Interviewer: The target is a STAS/SEC14 domain-containing protein from an unclassified Haloarcula, possibly just one domain of it.

Target: MSATESVQNWDVRIEDNTVVVELPENIKFDQQTGEKINQQFFVATGQTHVESVLTLLRVEEPLSSGLFEEVKRGANKAAVDGATRWAIYFQEKIKGMAFESNIEGLETKVFENEQRARDWVY

Starting antibody Fv: VH: QVQLQESGPGLVKPSETLSLTCTVSGGSIRYKYWTWIRQPPGKGLEWIGYIFFTGSTRYNPSLKSRVTISVDTSKSQFSLKLSSVTAADTAVYYCATIDISSPDYYPAMDVWGHGTTVTVSS VL: DIQMTQSPSSVSASVGDRVTITCRASQGIRILLAWYQQKPGKAPKLLIYAASKLESGVPSRFSGSGSGTDFTLTISSLQPEDFATYYCQQGMRGLSTFGQGTKVEIK

Here is the predicted structure of the unmutated complex.
Amino acid sequence: MSATESVQNWDVRIEDNTVVVELPENIKFDQQTGEKINQQFFVATGQTHVESVLTLLRVEEPLSSGLFEEVKRGANKAAVDGATRWAIYFQEKIKGMAFESNIEGLETKVFENEQRARDWVY
Amino acid sequence: QVQLQESGPGLVKPSETLSLTCTVSGGSIRYKYWTWIRQPPGKGLEWIGYIFFTGSTRYNPSLKSRVTISVDTSKSQFSLKLSSVTAADTAVYYCATIDISSPDYYPAMDVWGHGTTVTVSS
Amino acid sequence: DIQMTQSPSSVSASVGDRVTITCRASQGIRILLAWYQQKPGKAPKLLIYAASKLESGVPSRFSGSGSGTDFTLTISSLQPEDFATYYCQQGMRGLSTFGQGTKVEIK
């Protein structure tokens, strides 16, 4: 893999007790990418004292059913691990609402302001 | 649907380590929490702990100092070790699954083994 | 540490009766609650998950309700095969706990 091809443009990280999933504007949305994100997400939510999730949904492309399958699996994992809140920052309200509609088992909220999303889960 | 079968010695001496194996058949071990539960004679159910298929564990705080749960993915088995047993550890021991492989929300113990009785006696 | 308290500890009922069992969590657990049925000498069987969703193959006379801290299992018309012990279980926040059980007996 060349250096120009090694960059994944999404990120999963832990900030305090929150798992942050950053989905950039130009993310390639296929089932394989969703599964790769979940591999890191499952490890992150498994850490002791994780209490919440924050998704930075900057995606410009339509959200696919394959991605939503992985969102649902991620939500189930997070709920069993003890997370209670999932904030979704959106650039487009329709996408934020669609993303939110696939999450059960946790209190979810969508936000058009990133700082408000962070304040709600931190 | 997965099937679970507990195995191990039915009699354990005080102060020794109780060791049980749950063998998984008829399905994938991926996307599952592998759970141990026990029930002393005439009493209710007590959750012991779980391991996620990637190795992440959580234990009942009252047992945590004495419990180890591990998984062997190559053998489709997971195990329970409970050290320094006393008569109070006499119980039926069950293994069970929590399955998050379906995108449908399902964070409950949907498949149980048949149980194996362990008696702690000198 | 979330404690689950079931009421009553036992109920004596006749076939056809409506039976209601309650479960109270010491802290809010939203809908992360399951109900199990256990007959003597058998493993528990899942009835209800996510507080109100019926497990496949479970008769529709079983229903669950509640959210937060107060939950109810209802058997609308008790059948002979429903005499058993019922347990609630918090569906999880890093740890799992069961209620102490409710025995449903023939009157």
């Amino acid at each position: 893999m060349s250096a120009t091809e090694s960059v994944q443009n999404w990120d999963v990280r832990i900030e305090d007790n929150t798992v942050v999933v950053e989905l950039p504007e130009n993310i390639k949305f296929d089932q394989q990418t969703g599964e790769k994100i979940n591999q890191q997400f499952f490890v992150a939510t498994g850490q002791t004292h994780v209490e919440s999730v924050l998704t930075l949904l900057r995606v410009e492309e339509p959200l696919s059913s394959g991605l939503f399958e992985e969102v649902k699996r991620g939500a189930n994992k997070a709920a069993v691990d003890g997370a209670t809140r999932w904030a979704i920052y959106f650039q487009e309200k329709i996408k934020g609402m669609a993303f939110e509609s696939n999450i059960e088992g946790l209190e979810t909220k969508v936000f058009e302001n990133e700082q408000r999303a962070r304040d709600w889960v931190y | 649907q997965v099937q679970l079968q507990e195995s191990g010695p039915g009699l354990v001496k005080p102060s020794e380590t109780l060791s049980l194996t749950c063998t998984v058949s008829g399905g994938s071990i991926r996307y599952k929490y592998w759970t141990w539960i026990r029930q002393p004679p005439g009493k209710g159910l007590e959750w012991i702990g779980y391991i996620f298929f990637t190795g992440s564990t959580r234990y009942n705080p009252s047992l945590k100092s004495r419990v180890t749960i591990s998984v062997d993915t190559s053998k489709s088995q997971f195990s329970l070790k409970l050290s320094s047993v006393t008569a109070a550890d006499t119980a039926v021991y069950y293994c069970a699954t929590i399955d998050i492989s379906s995108p449908d929300y399902y964070p409950a113990m949907d498949v149980w083994g048949h149980g194996t009785t362990v008696t702690v006696s000198s | 540490d979330i404690q689950m308290t079931q009421s009553p500890s036992s109920v004596s009922a006749s076939v056809g009766d409506r039976v209601t069992i309650t479960c109270r969590a010491s802290q809010g657990i939203r809908i992360l609650l399951a109900w199990y049925q256990q007959k003597p000498g058998k493993a528990p069987k899942l009835l209800i998950y996510a507080a109100s969703k019926l497990e496949s193959g479970v008769p529709s006379r079983f229903s669950g309700s509640g959210s937060g801290t107060d939950f109810t299992l209802t058997i609308s018309s008790l059948q002979p095969e429903d005499f058993a012990t019922y347990y609630c279980q918090q569906g999880m926040r890093g740890l799992s706990t069961f209620g102490q059980g409710t025995k449903v007996e023939i009157k």

Where is the site?

Designer: It spans helical residues, including Phe42, Asn76, Lys77, Val80 and Asp81, and a loop at Glu104 to Leu106. Numbering is sequential along each chain; binder residues carry VH or VL, and the rest are the target's. All structures and outcomes here are computed, not measured, so real binding may differ.

Interviewer: Does VH Phe52→Tyr give the target a stronger partner than the starting design?

Designer: No, a far weaker one is predicted. This CDR-H2 ring keeps touching Lys77 but loses Phe42. The added hydroxyl may sit poorly there, despite new hydrogen bonds elsewhere.

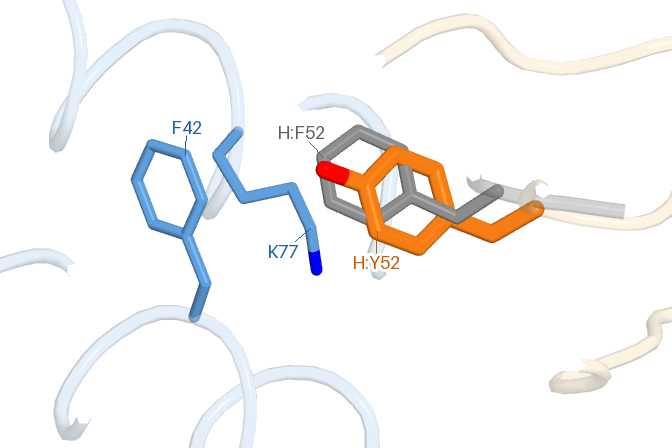
VH Phe52→Tyr near Phe42 and Lys77, with the old side chain gray, the new one orange and target residues blue. Each close-up shows one of several predicted models, with close polar atoms joined by dashes; the discussion ignores those that don't recur across predictions.

Interviewer: Does VH Tyr105→Phe improve binding?

Designer: Yes, an improvement is predicted, making this the running best. The CDR-H3 ring keeps Glu104 and Gly105 and adds Asn76 and Ala79. Without its hydroxyl, it probably settles more easily against the helix.

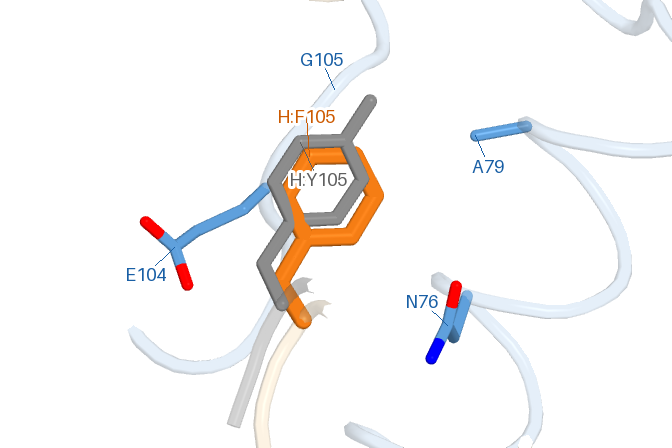
VH Tyr105→Phe with Asn76, Ala79, Glu104 and Gly105.

Interviewer: Would ordering VL Arg30→Ile get me a better binder?

Designer: Yes, a better one is expected, and the change is kept. In CDR-L1, arginine lies against Leu106 and Glu107, whereas isoleucine meets Gly105 and Leu106. A compact hydrophobic group seems to suit this loop.

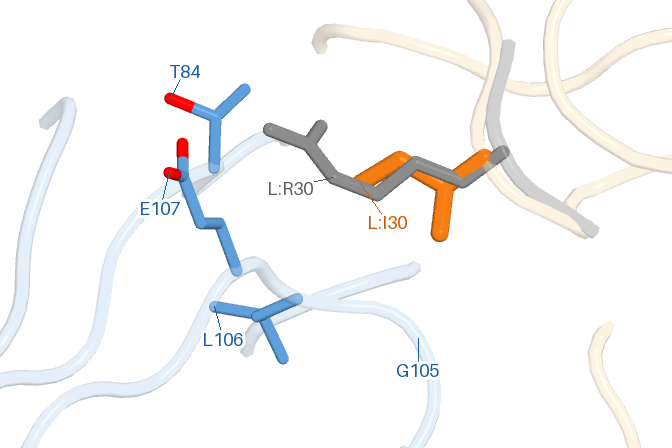
VL Arg30→Ile with Gly105, Leu106 and Glu107.

Interviewer: How does VH Arg58→Gln affect binding?

Designer: It erodes predicted binding. The CDR-H2 arginine rests on Thr48 and hydrogen-bonds to the Asp81 backbone. Glutamine only grazes Asp81, probably lacking the reach.

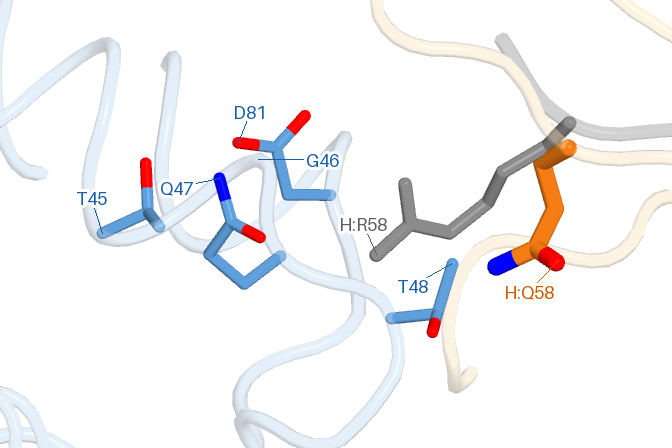
VH Arg58→Gln with Thr48 and Asp81.

Interviewer: Say we engineer in VH Ser101→Trp. Gain, loss or no real change?

Designer: A predicted loss. A CDR-H3 backbone hydrogen bond to Arg73 gives way to packing against Gln39 and Phe42. The pose shifts, perhaps to fit the bulk, and VH Tyr33 loses Val80.

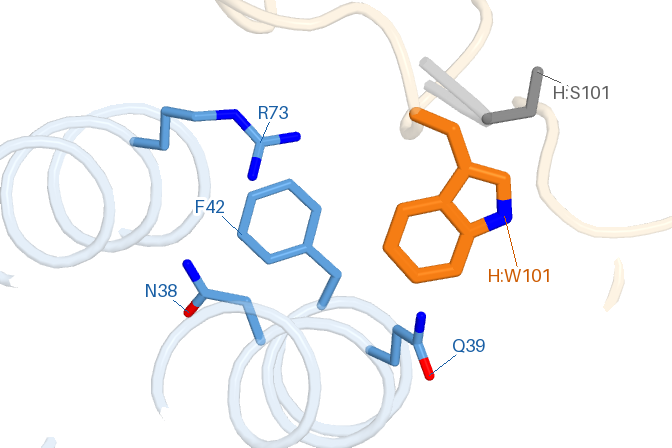
VH Ser101→Trp with Gln39, Phe42 and Arg73, the old binder overlaid on the new pose.

Interviewer: Does VH Arg58→Tyr make a stronger partner than the running best?

Designer: No, a far weaker one is predicted. The model cannot place this binder confidently, so new contacts are unknown. Like glutamine, tyrosine may be unable to replace arginine's hold on Thr48 and Asp81.

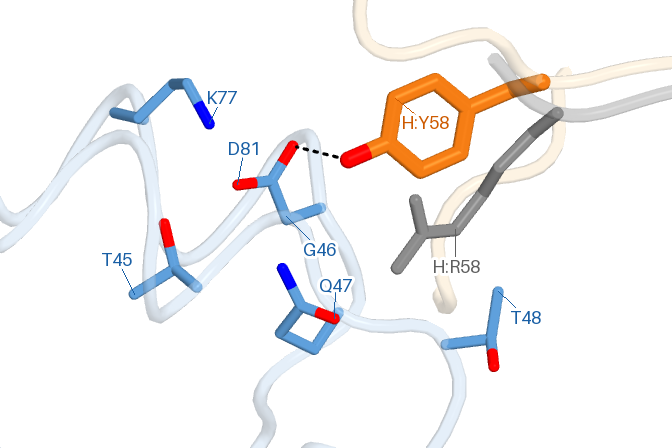
VH Arg58→Tyr with Thr48 and Asp81.

Interviewer: Is VL Leu32→Phe an improvement?

Designer: No, a predicted regression. The CDR-L1 leucine brushes Ala79 and Gly105; phenylalanine presses on both and on Asn76. But VH Ile100 loses Asn76 and VH Pro103 loses Lys72, suggesting that the ring crowds CDR-H3.

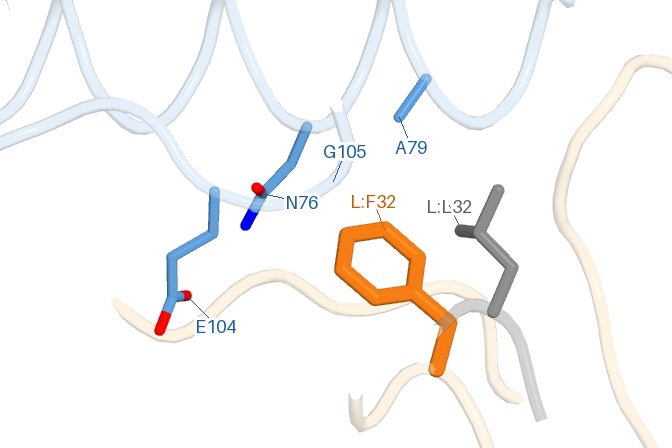
VL Leu32→Phe with Asn76, Ala79 and Gly105.

Interviewer: Would VL Arg93→Lys be a better binder to order?

Designer: No, an equivalent one is expected, so arginine stays. It contacts Thr84 from CDR-L3, while lysine skims Asp81, Gly82 and Thr84. That packing apparently matters little.

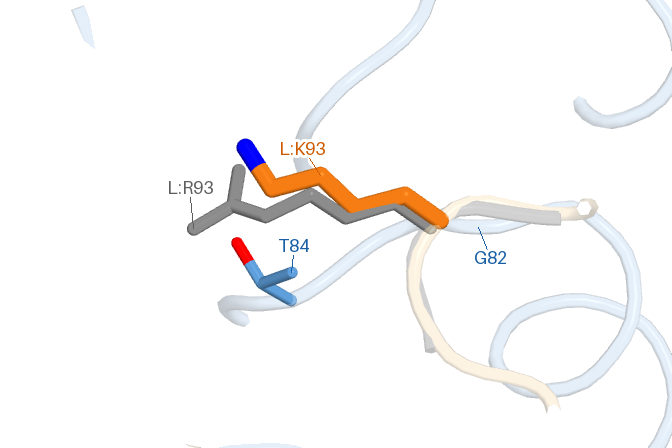
VL Arg93→Lys with Gly82 and Thr84.

Interviewer: What does VH Tyr106→Trp do to binding?

Designer: It sharply erodes predicted binding. The CDR-H3 tyrosine hardly reaches Asn76. Tryptophan gains Gly105, but neighbouring VH Phe105 loses Ala79, so the larger ring may unseat it.

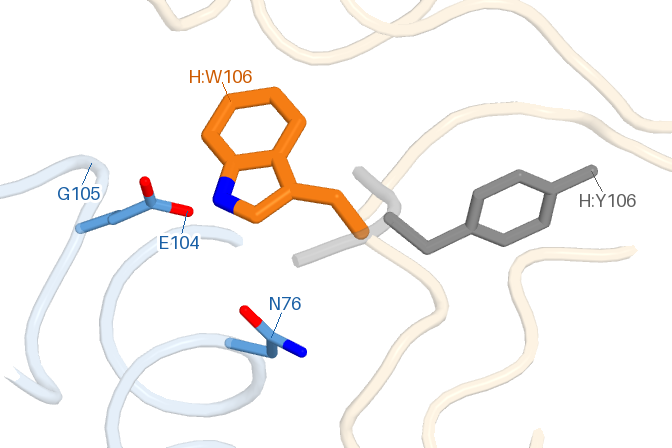
VH Tyr106→Trp with Asn76, Glu104 and Gly105.

Interviewer: With VH Ser101→Ala, is it gain, loss or no real change?

Designer: A large predicted loss. The backbone bond to Arg73 survives, so local contacts don't explain it. Elsewhere, VH Phe105 loses Ala79 and VH Arg58 loses Thr48. Since tryptophan also falls short, serine's hydroxyl may help shape the loop.

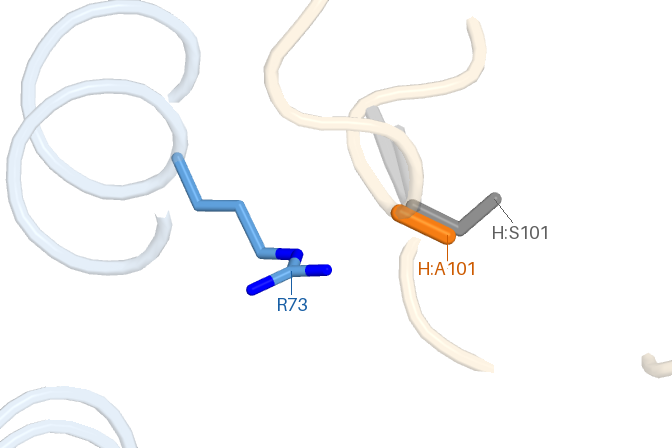
VH Ser101→Ala with Arg73.

Interviewer: Does VH Asp99→Thr give a stronger partner?

Designer: No, a much weaker one is predicted. Aspartate only grazes Asn76, and threonine makes no lasting contact. Yet the pose moves, VH Tyr31 leaving Phe42 and VH Tyr33 leaving Val80. The aspartate may support CDR-H3 from within.

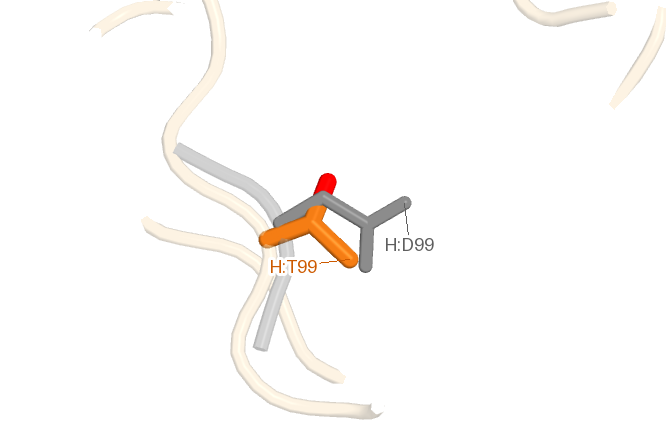
VH Asp99→Thr, with the old binder overlaid on the new pose and no target residue close enough to draw.

Interviewer: Does VH Thr57→Ala improve binding?

Designer: No, predicted binding is neither better nor worse, so threonine stays. Only a faint CDR-H2 contact with Thr48 disappears, which probably contributes little.

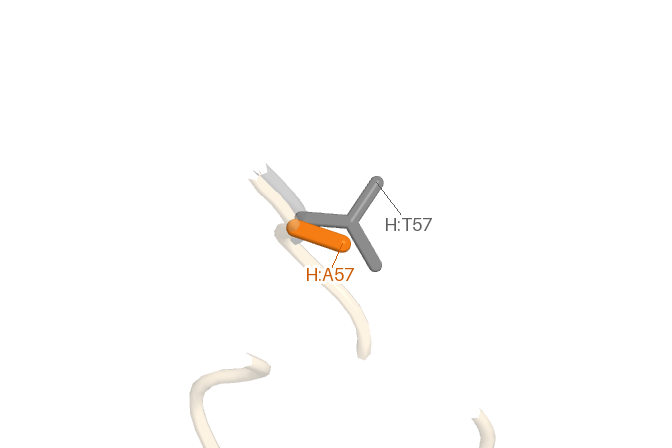
VH Thr57→Ala, with no target residue close enough to draw.

Interviewer: Would ordering VH Tyr33→Glu get me a better binder?

Designer: No, a far worse one is expected, with no reliable placement on the target. The CDR-H1 tyrosine lies against Lys77 and Val80 and hydrogen-bonds to Asp81 and the Lys77 backbone. Glutamate removes the ring and could repel Asp81.

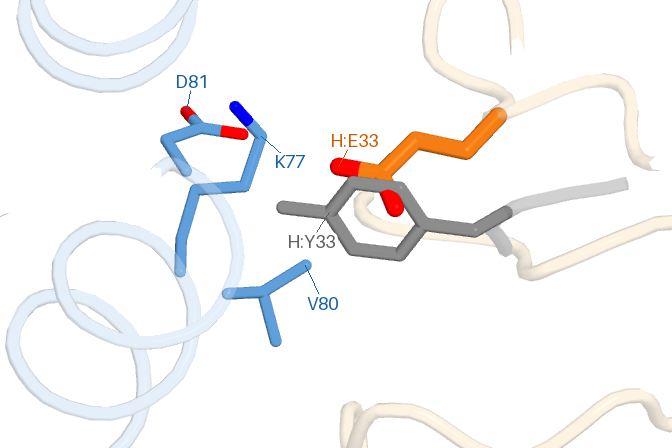
VH Tyr33→Glu with Lys77, Val80 and Asp81.

Interviewer: How does VL Gly94→Arg affect binding?

Designer: It erodes predicted binding. The CDR-L3 glycine skims Val80, Asp81 and Gly82. Arginine forms a salt bridge with Glu51 and hydrogen-bonds to the backbones of Thr48 and Val50. However, VH Arg58 loses both Thr48 and Asp81, so the two arginines may compete.

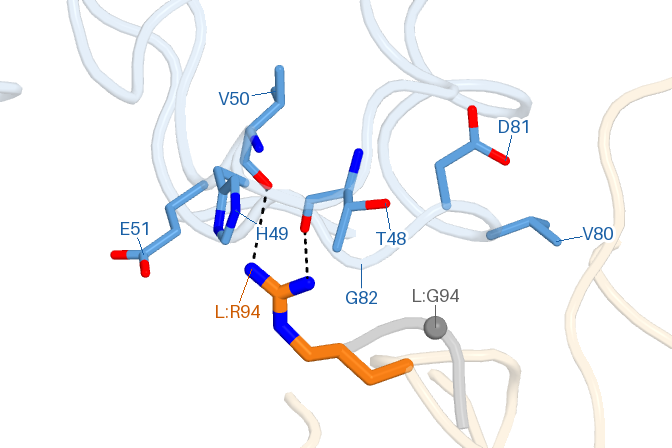
VL Gly94→Arg with Thr48, Val50, Glu51 and Asp81.

Interviewer: Say we introduce VH Phe52→Asp. Gain, loss or no real change?

Designer: A predicted gain, and this step sets a new running best. Packing on Phe42 and Lys77 gives way to a salt bridge with Lys77, while VH Phe53 takes up both of the old contacts. Tyrosine brings neither compensation. Together they seem to outweigh the like charge of nearby Asp81.

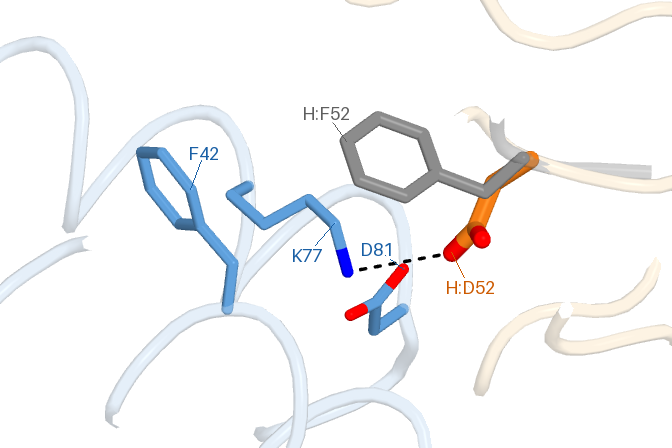
VH Phe52→Asp with Phe42, Lys77 and Asp81.

Interviewer: Which design is best overall?

Designer: The one carrying VH Phe52→Asp/VH Tyr105→Phe/VL Arg30→Ile. It is predicted to bind far better than the start, with a confidently modelled interface.

Its sequence: VH: QVQLQESGPGLVKPSETLSLTCTVSGGSIRYKYWTWIRQPPGKGLEWIGYIDFTGSTRYNPSLKSRVTISVDTSKSQFSLKLSSVTAADTAVYYCATIDISSPDFYPAMDVWGHGTTVTVSS VL: DIQMTQSPSSVSASVGDRVTITCRASQGIIILLAWYQQKPGKAPKLLIYAASKLESGVPSRFSGSGSGTDFTLTISSLQPEDFATYYCQQGMRGLSTFGQGTKVEIK

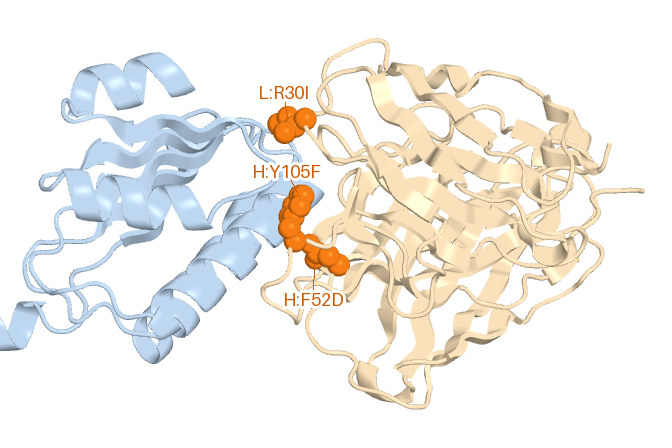
The final complex, with the target pale blue, the binder pale orange and side chains that differ from the start as orange spheres.

Interviewer: What does this target want from a binder?

Designer: Along the helices, the predictions favor tyrosine at VH 33 against Lys77, Val80 and Asp81, arginine at VH 58 reaching the Asp81 backbone, and aspartate at VH 52 pairing with Lys77 while VH Phe53 covers Phe42. At the Gly105 loop, they favor hydrophobic side chains: phenylalanine at VH 105 and isoleucine at VL 30.

They also favor keeping VH Asp99 and VH Ser101, probably for CDR-H3's shape, while VH 57 and VL 93 tolerate the modest changes tried. They disfavor tyrosine at VH 52 and extra bulk at VH 101, VH 106, VL 32 and VL 94, where new contacts come at the expense of existing ones.